# Substitutions in a minibinder against a DUF4926 domain-containing protein

The target was a bacterial DUF4926 domain-containing protein.

Target sequence: MKLLDVVALLEDLPEISLYQGQVGTIVEEYEPGVFEVEFSNLTGHAYAIETLKAHQLMLLYYHCF

Starting binder sequence: SVKAQAVSALEAAKARREEYRKDPSEENLAALRQALFDGVAVFRTAAEEFGDDKMLKSLDEVEEFLQDPENDLMIILSAVIRYFQRQLDKIKAQ

The predicted pose of the binder on its target:
């Protein structure tokens, strides 16, 4: 899991209005397993940017979707 | 200055993103991708000038990513612009 990987959130985080299945892109790796993730719609309009850990994220293979 | 060049490259990439959003043609996609490649080169010059080896490594990763034409989703191309903004913020904090 690395910079520019597309990821899905694996859990609900209602306190920051993020929910399981929302899709984001990694925009920074602060340290191993700790990432800044930009959540955006399909046209690339960002609606949230959050620091998340690898265990909260699932890597997506976007070419198949 | 290299800071001014980085600001200009970021603004050029944002402008091409907006043109592609308005008209998602092959020509506008190619223009956006070229602006992102140009941005990598400018930010690499900045990272070299400031001796920022971490940014040099991440720029190599971004460039490799952009070389794959299958990497054409707006969510990803827009994330490259976010990445550039974050690097510019670091440069300005110097």
């Amino acid at each position: 899991m690395k910079l520019l990987d597309v990821v899905a959130l694996l859990e609900d985080l209602p306190e920051i209005s993020l929910y399981q299945g929302q899709v984001g892109t990694i925009v920074e790796e602060y340290e191993p397993g700790v990432f800044e993730v930009e959540f955006s719609n399909l046209t690339g309009h960002a609606y949230a940017i959050e620091t998340l850990k690898a265990h909260q994220l699932m890597l997506l293979y976007y070419h198949c979707f | 200055s290299v800071k001014a060049q980085a600001v200009s490259a970021l603004e050029a990439a944002k402008a091409r993103r907006e043109e592609y959003r308005k008209d998602p043609s092959e020509e506008n996609l190619a223009a956006l991708r070229q602006a992102l490649f140009d941005g990598v080169a400018v930010f690499r010059t900045a990272a070299e000038e400031f001796g920022d080896d971490k940014m040099l490594k991440s720029l190599d990763e971004v460039e490799e990513f952009l070389q794959d034409p299958e990497n054409d989703l707006m969510i990803i191309l827009s994330a490259v612009i976010r990445y550039f903004q974050r690097q510019l913020d670091k440069i300005k904090a110097q």

All structures and effects on binding described here were predicted by computer, not measured in a laboratory.

## Round 1: L73N

The first substitution placed asparagine at binder L73, a loop residue that rested against target Y62. The variant's predicted affinity decreased relative to the starting design, which remained the parent sequence.

N73 found no lasting partner, and the binder shifted, losing the hydrogen bonds from its R21 to the backbone of target T43 and G44. A small polar amide probably could not replace leucine's hydrophobic contact with the tyrosine ring.

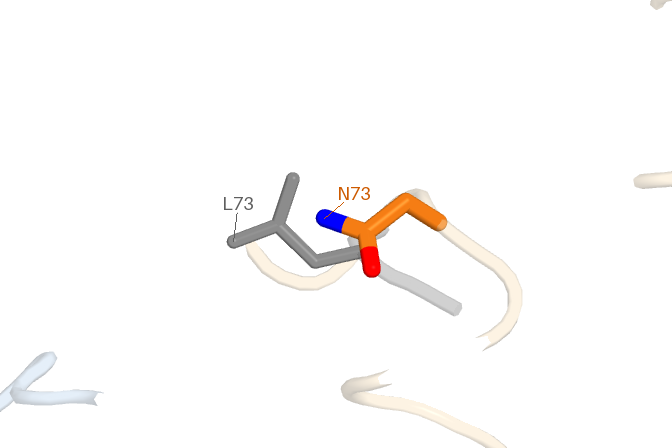
L73N, with the old binder laid onto the new pose, the old side chain gray and the new one orange; target residues, blue in close-ups, are too distant to appear. In every panel, a dashed line is a polar contact in that particular model; some don't hold up in repeat predictions, and the text doesn't count them.

## Round 2: V80M

Binder V80, which touched target L4 from helix 4, became methionine. For this binder, V80M was predicted to help binding, and it entered the parent sequence.

M80 still met target L4, and its longer, flexible side chain may have fitted the leucine more closely. Elsewhere, binder K54 gained a hydrogen bond to the backbone of target E29, while binder R21 lost its bond to target T43.

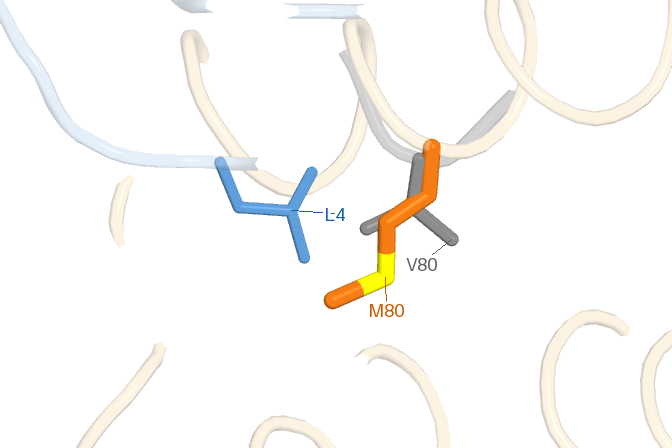
V80M on the binder, beside target L4.

## Round 3: R21E/R82K

Two binder arginines changed together, R21 to glutamate and R82 to lysine. In helix 1, R21 had hydrogen-bonded to the backbone of target G44 and leaned on H45. In helix 4, R82 had lain against target V27, E38 and I49, forming a salt bridge with E38. The prediction marked the pair as strongly affinity-reducing, and it was dropped.

The model could not place this binder reliably, so no new contacts could be read. Reversing the charge at position 21 was the more drastic chemical change, but this round alone could not apportion the loss.

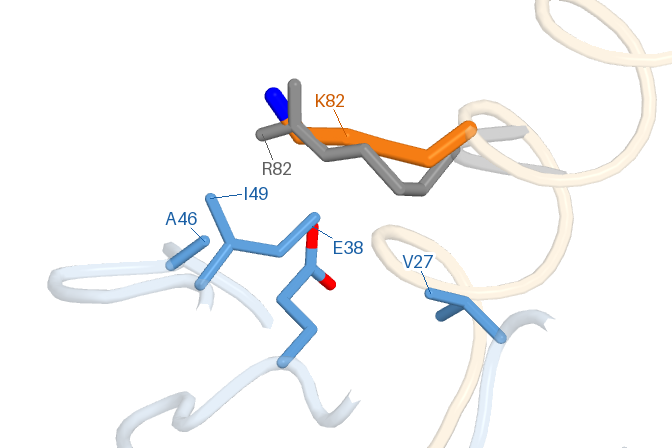
The binder's R82K substitution, with target V27, E38, A46 and I49.

## Round 4: R82K

R82K was next made alone, keeping a positive charge at the binder position that faced target V27, E38 and I49. The model expected binding to fall steeply, and the parent sequence kept its arginine.

Again no dependable placement emerged, so lysine was enough to disrupt the modelled complex. Arginine's flat guanidinium group can donate several hydrogen bonds while lying against nonpolar side chains, and this site probably needed that shape as well as the charge.

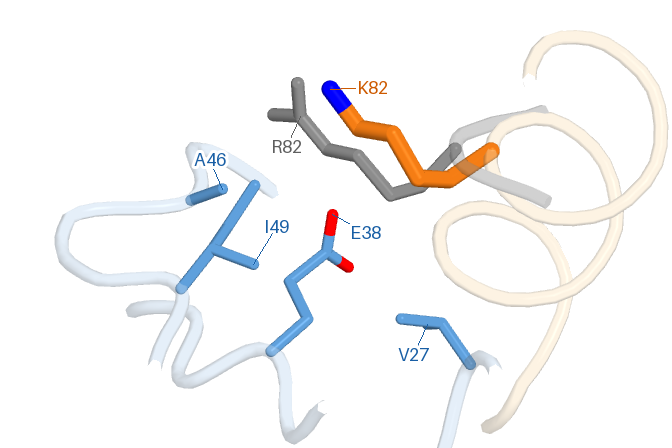
R82K alone on the binder, near target V27, E38, A46 and I49.

## Round 5: I75M

Methionine replaced binder I75, a helix 4 residue then in contact with target V6 and L42. In predicted binding, the variant was essentially unchanged, and it was not adopted.

M75 kept target V6 and reached Y61. Binder S78 and the backbone of A79 gained hydrogen bonds to target E38, but binder L73 and M74 parted from target Y62 and T43, respectively. The gains and losses may have roughly cancelled.

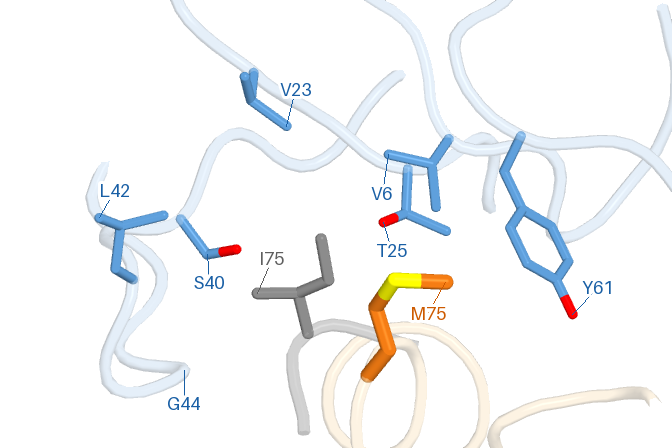
I75M on the binder, among target residues including V6, L42 and Y61.

## Round 6: F65Y/R86N

Binder F65, in helix 3 next to target L4, became tyrosine, and binder R86 became asparagine. From helix 4, R86 had formed salt bridges with target E28 and E36, hydrogen-bonded to Y30 and touched V27. Computed affinity increased relative to the parent sequence, and both substitutions were carried forward with V80M.

Y65 retained target L4 and added contact with K2 and a hydrogen bond to D5, as tyrosine's hydroxyl allows. N86 hydrogen-bonded to target E36, and neighbouring binder Q87 picked up target E28. Neutral amides may thus have compensated for the lost salt bridges, although neither substitution was tested alone.

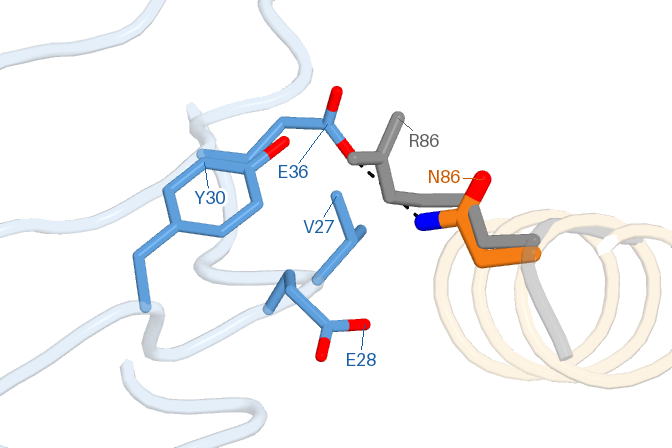
The binder's R86N substitution, with target V27, E28, Y30 and E36.

## Round 7: I75M

I75M was tried in the new parent sequence, where binder I75 touched target G24 and used its backbone to hydrogen-bond to target T25. For this binder, the substitution was predicted to hinder binding severely, and isoleucine stayed.

M75 lay against target V6 and Y62, while binder Y65 lost its links to target K2 and D5. Methionine may have favored a seating that conflicted with the newer helix 3 contacts. A substitution tolerated in one background need not be tolerated in another.

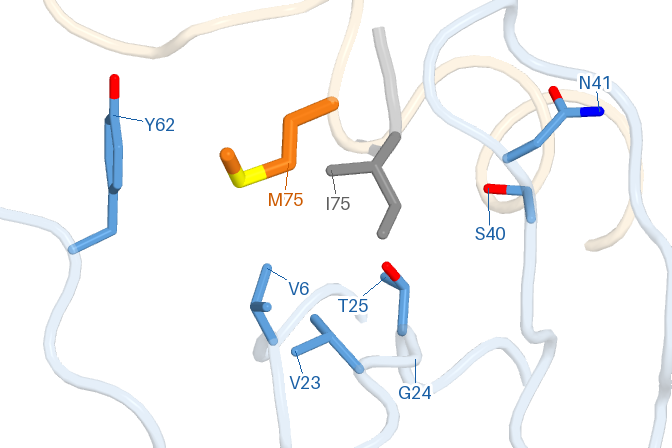
I75M on the binder, with target residues including V6, G24, T25 and Y62.

## Round 8: R21W

Binder R21, which at this stage hydrogen-bonded to the backbone of target G44, became tryptophan. The model classed R21W as affinity-enhancing, and it joined the parent sequence.

W21 hydrogen-bonded to the backbone of target T43 and settled against H45. Binder I76 also gained target L4, although binder Y65 lost target K2 and D5. The indole probably suited this target loop because it combines a hydrogen-bond donor with a broad, rigid surface.

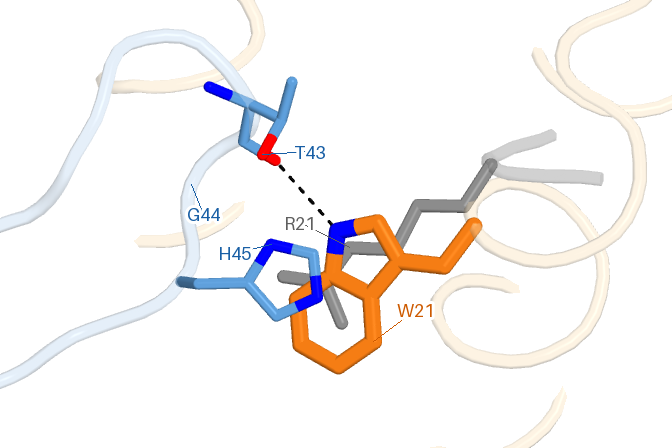
R21W on the binder, beside target T43, G44 and H45.

## Round 9: I75S

Serine replaced binder I75, whose partner was now target V6. The model expected binding to fall sharply, so the parent sequence stood.

S75 made no persistent contact, and binder W21 and M74 both lost interactions with target T43. Serine was probably too short and polar to cover the hydrophobic surface of the target strand.

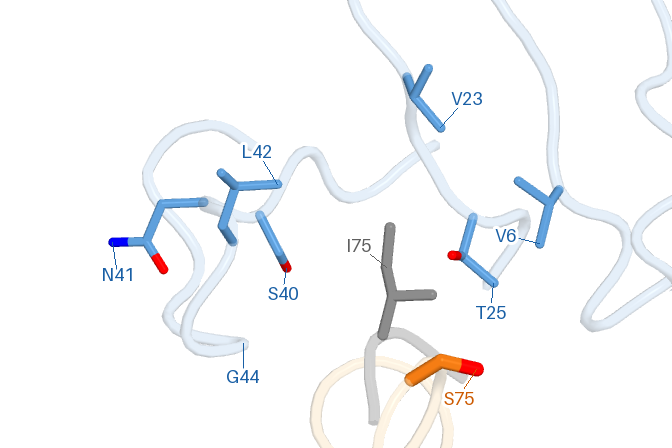
I75S on the binder, with target residues including V6, V23, T25 and L42.

## Round 10: W21F

Binder W21, which engaged the backbone of target T43 and lay against H45, became phenylalanine. In modelled binding, the variant was greatly impaired, and it was set aside.

F21 had no stable hold on the target. Phenylalanine is smaller than tryptophan and lacks its ring NH, which suggests that aromatic character alone was insufficient here.

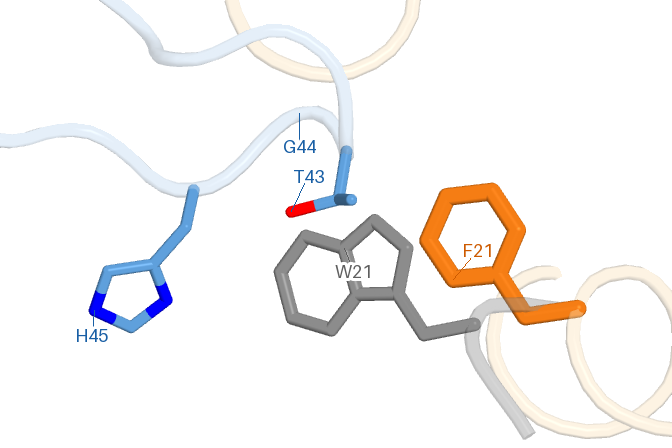
W21F on the binder, with target T43, G44 and H45.

## Round 11: I75A

Binder I75, still next to target V6, was shortened to alanine. Predicted affinity dropped far below that of the parent sequence, which was retained.

A75 kept no steady contact, and binder W21 let go of target T43 and H45. Since alanine is nonpolar, lost bulk was the likelier explanation shared with the serine result.

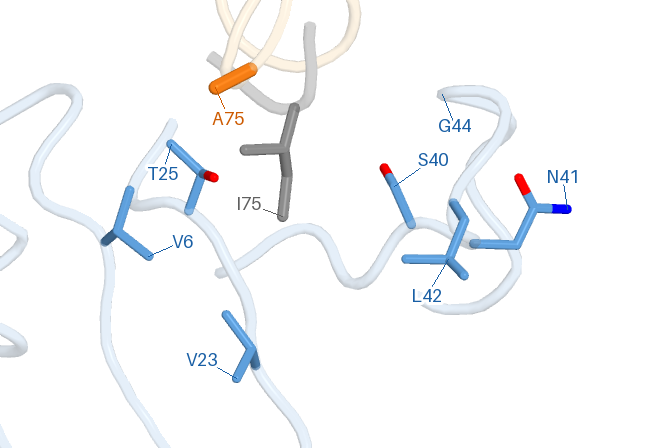
I75A on the binder, among target residues including V6, V23, T25 and L42.

## Round 12: M74T

Threonine replaced binder M74, which met target T43 at the beginning of helix 4. For this binder, M74T was predicted to hinder binding greatly, and it was not kept.

T74 still touched target T43, so the local contact did not explain the result. Binder L73, I76 and S78 lost packing against target Y62, V6 and G44, respectively, hinting that the short, branched residue altered how the helix sat.

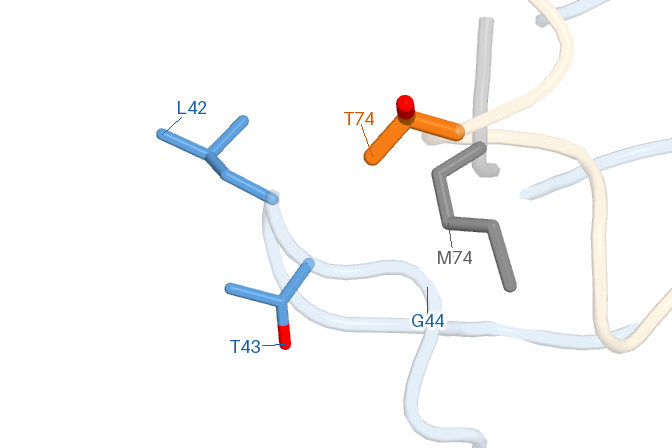
M74T on the binder, beside target L42, T43 and G44.

## Round 13: L73R/N86H

Binder L73, the loop partner of target Y62, became arginine, while binder N86, hydrogen-bonded to target E36, became histidine. The prediction labelled the pair strongly affinity-reducing, and neither substitution was retained.

No trustworthy arrangement of the complex was found. Losing the hydrophobic leucine would be consistent with L73N, but the histidine could also have contributed.

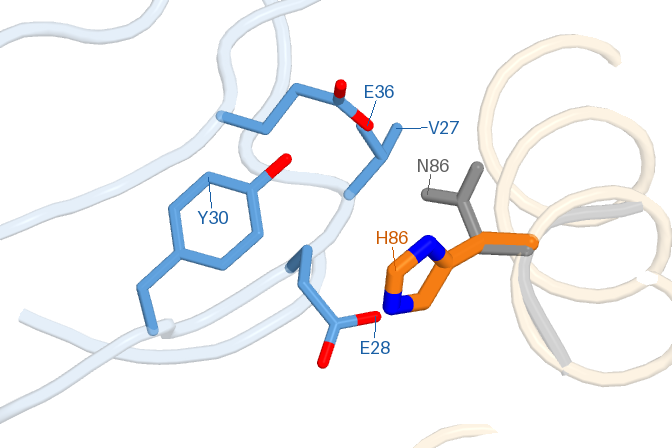
The binder's N86H substitution, with the variant laid onto the earlier design's pose beside target V27, E28, Y30 and E36.

## Round 14: W21L

Leucine took the place of binder W21, the partner of target T43 and H45. The model expected a large fall in binding, and tryptophan remained.

L21 only grazed target T43, and a new hydrogen bond from binder R17 to the backbone of target G44 did not make up the difference. As with phenylalanine, a hydrophobic side chain without tryptophan's reach or donor seemed a poor match.

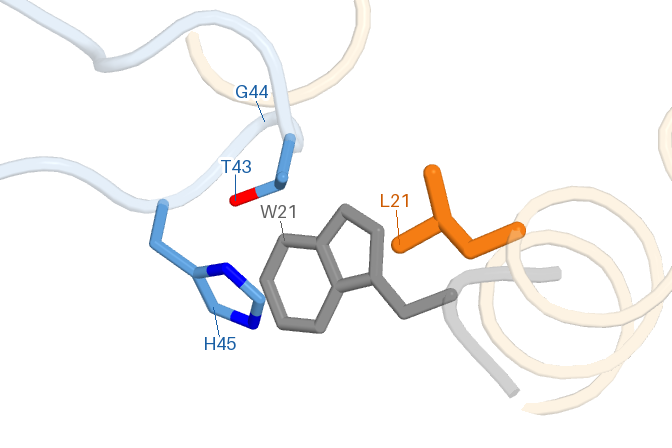
W21L on the binder, near target T43, G44 and H45.

## Round 15: N71F/I75Y

Binder N71, a loop residue then without a regular target partner, became phenylalanine, and binder I75, against target V6, became tyrosine. In predicted binding, the variant was impaired, and the parent sequence was unchanged.

F71 reached target H63, and Y75 touched target V6 and L42. However, binder I76 lost target L4, and binder R82 lost its packing against target E38. The added rings may have disturbed the existing fit, though their separate effects were unknown.

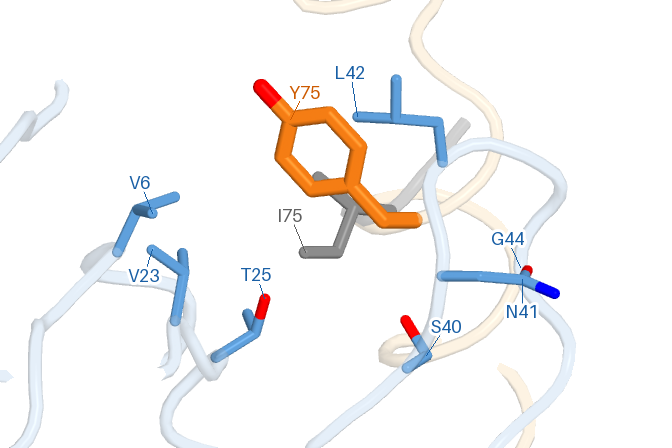
The binder's I75Y substitution, with target residues including V6, T25 and L42.

## Round 16: W21R/S78K

Binder W21, which held target T43 and H45, reverted to arginine. Lysine replaced binder S78, which had nestled against target G44 from helix 4 and hydrogen-bonded to its backbone. Computed affinity decreased greatly relative to the parent sequence, and the pair was discarded.

K78 formed a salt bridge with target E38 and touched G44, H45 and A46, while R21 had no lasting contact. Removing tryptophan plausibly explained much of the loss, leaving the lysine's own effect unresolved.

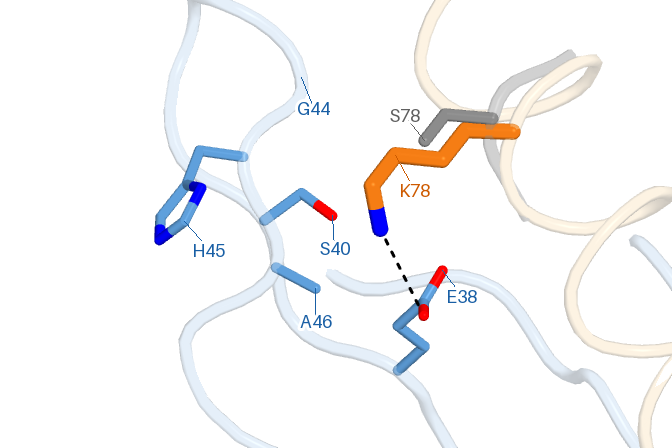
The binder's S78K substitution, with target E38, S40, G44, H45 and A46.

## Round 17: I76V

Binder I76, which reached from helix 4 to target L4, V6 and Y62, was trimmed to valine. For this binder, I76V was expected to weaken binding severely, and isoleucine was kept.

V76 touched target L4 and T25 but no longer V6 or Y62, and binder W21 lost target T43 and H45. A single carbon atom apparently mattered for spanning this hydrophobic patch and keeping the binder seated.

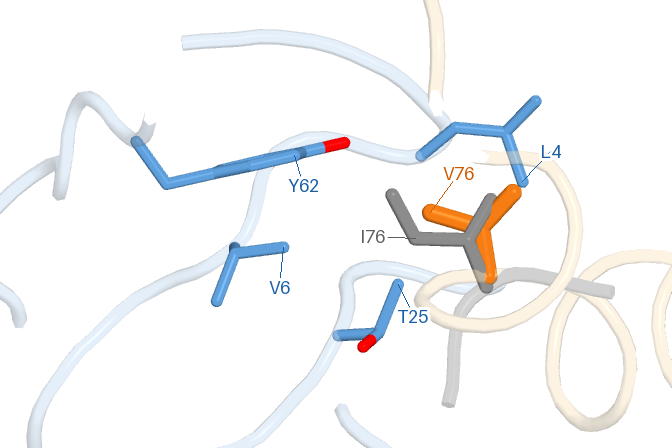
I76V on the binder, with target L4, V6, T25 and Y62.

## Round 18: E61D

Aspartate replaced binder E61, a helix 3 residue that only brushed target L3 and L4. The model rated E61D as roughly affinity-neutral, and it was not adopted.

D61 remained just as peripheral. Shortening a side chain at the rim while keeping its charge probably changed little.

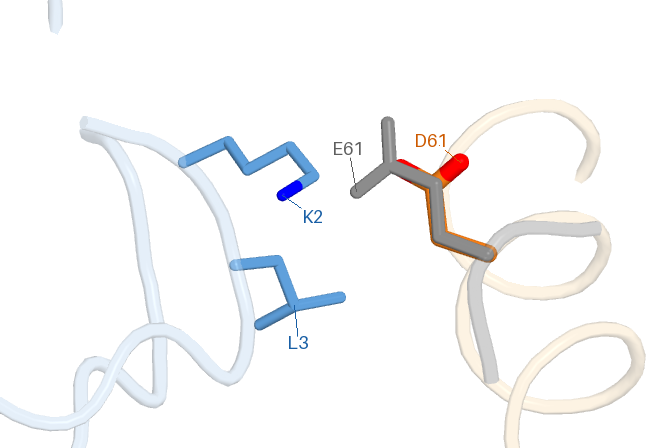
E61D on the binder, near target K2 and L3.

## The final design: R21W/F65Y/V80M/R86N

The best design was the parent sequence established in round 8. Its predicted binding was far better than that of the starting design, and its interface was modelled with confidence.

Final binder sequence: SVKAQAVSALEAAKARREEYWKDPSEENLAALRQALFDGVAVFRTAAEEFGDDKMLKSLDEVEEYLQDPENDLMIILSAMIRYFQNQLDKIKAQ

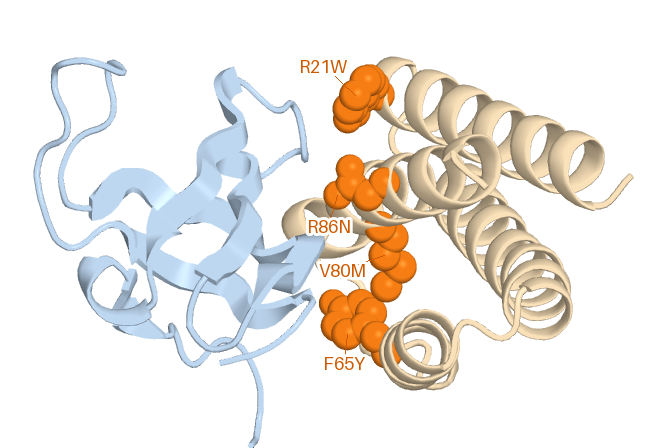
The whole final complex, with the target pale blue, the binder pale orange and the side chains that differ from the start as orange spheres.

## What this target wants from a binder

The predictions favored an interface carried by binder helix 4 and the loop before it, with closely fitted hydrophobic side chains covering target L4, V6 and Y62. On the binder, that meant leucine at 73, isoleucine at 75 and 76, and methionine at 80. Binder A79 and Y83 extended this surface to target T25 and L3, but were never varied.

Along the target's T43 to H45 loop, the model preferred binder W21, with its large ring and hydrogen-bond donor, and M74, alongside the hydrogen bond from binder S78 to the target backbone. At the acidic strands, it favored arginine at binder position 82, paired with target E38. Binder N86, Q87 and K90 supplied polar partners for target E36 and E28, although N86 was only shown to help together with F65Y.

The predictions argued against shrinking binder positions 74 to 76, making 73 polar, exchanging R82 for lysine, or replacing W21 with a smaller hydrophobic residue. Conservative substitutions in these places were often costly in the model, and new contacts did not guarantee better predicted binding when established ones were lost.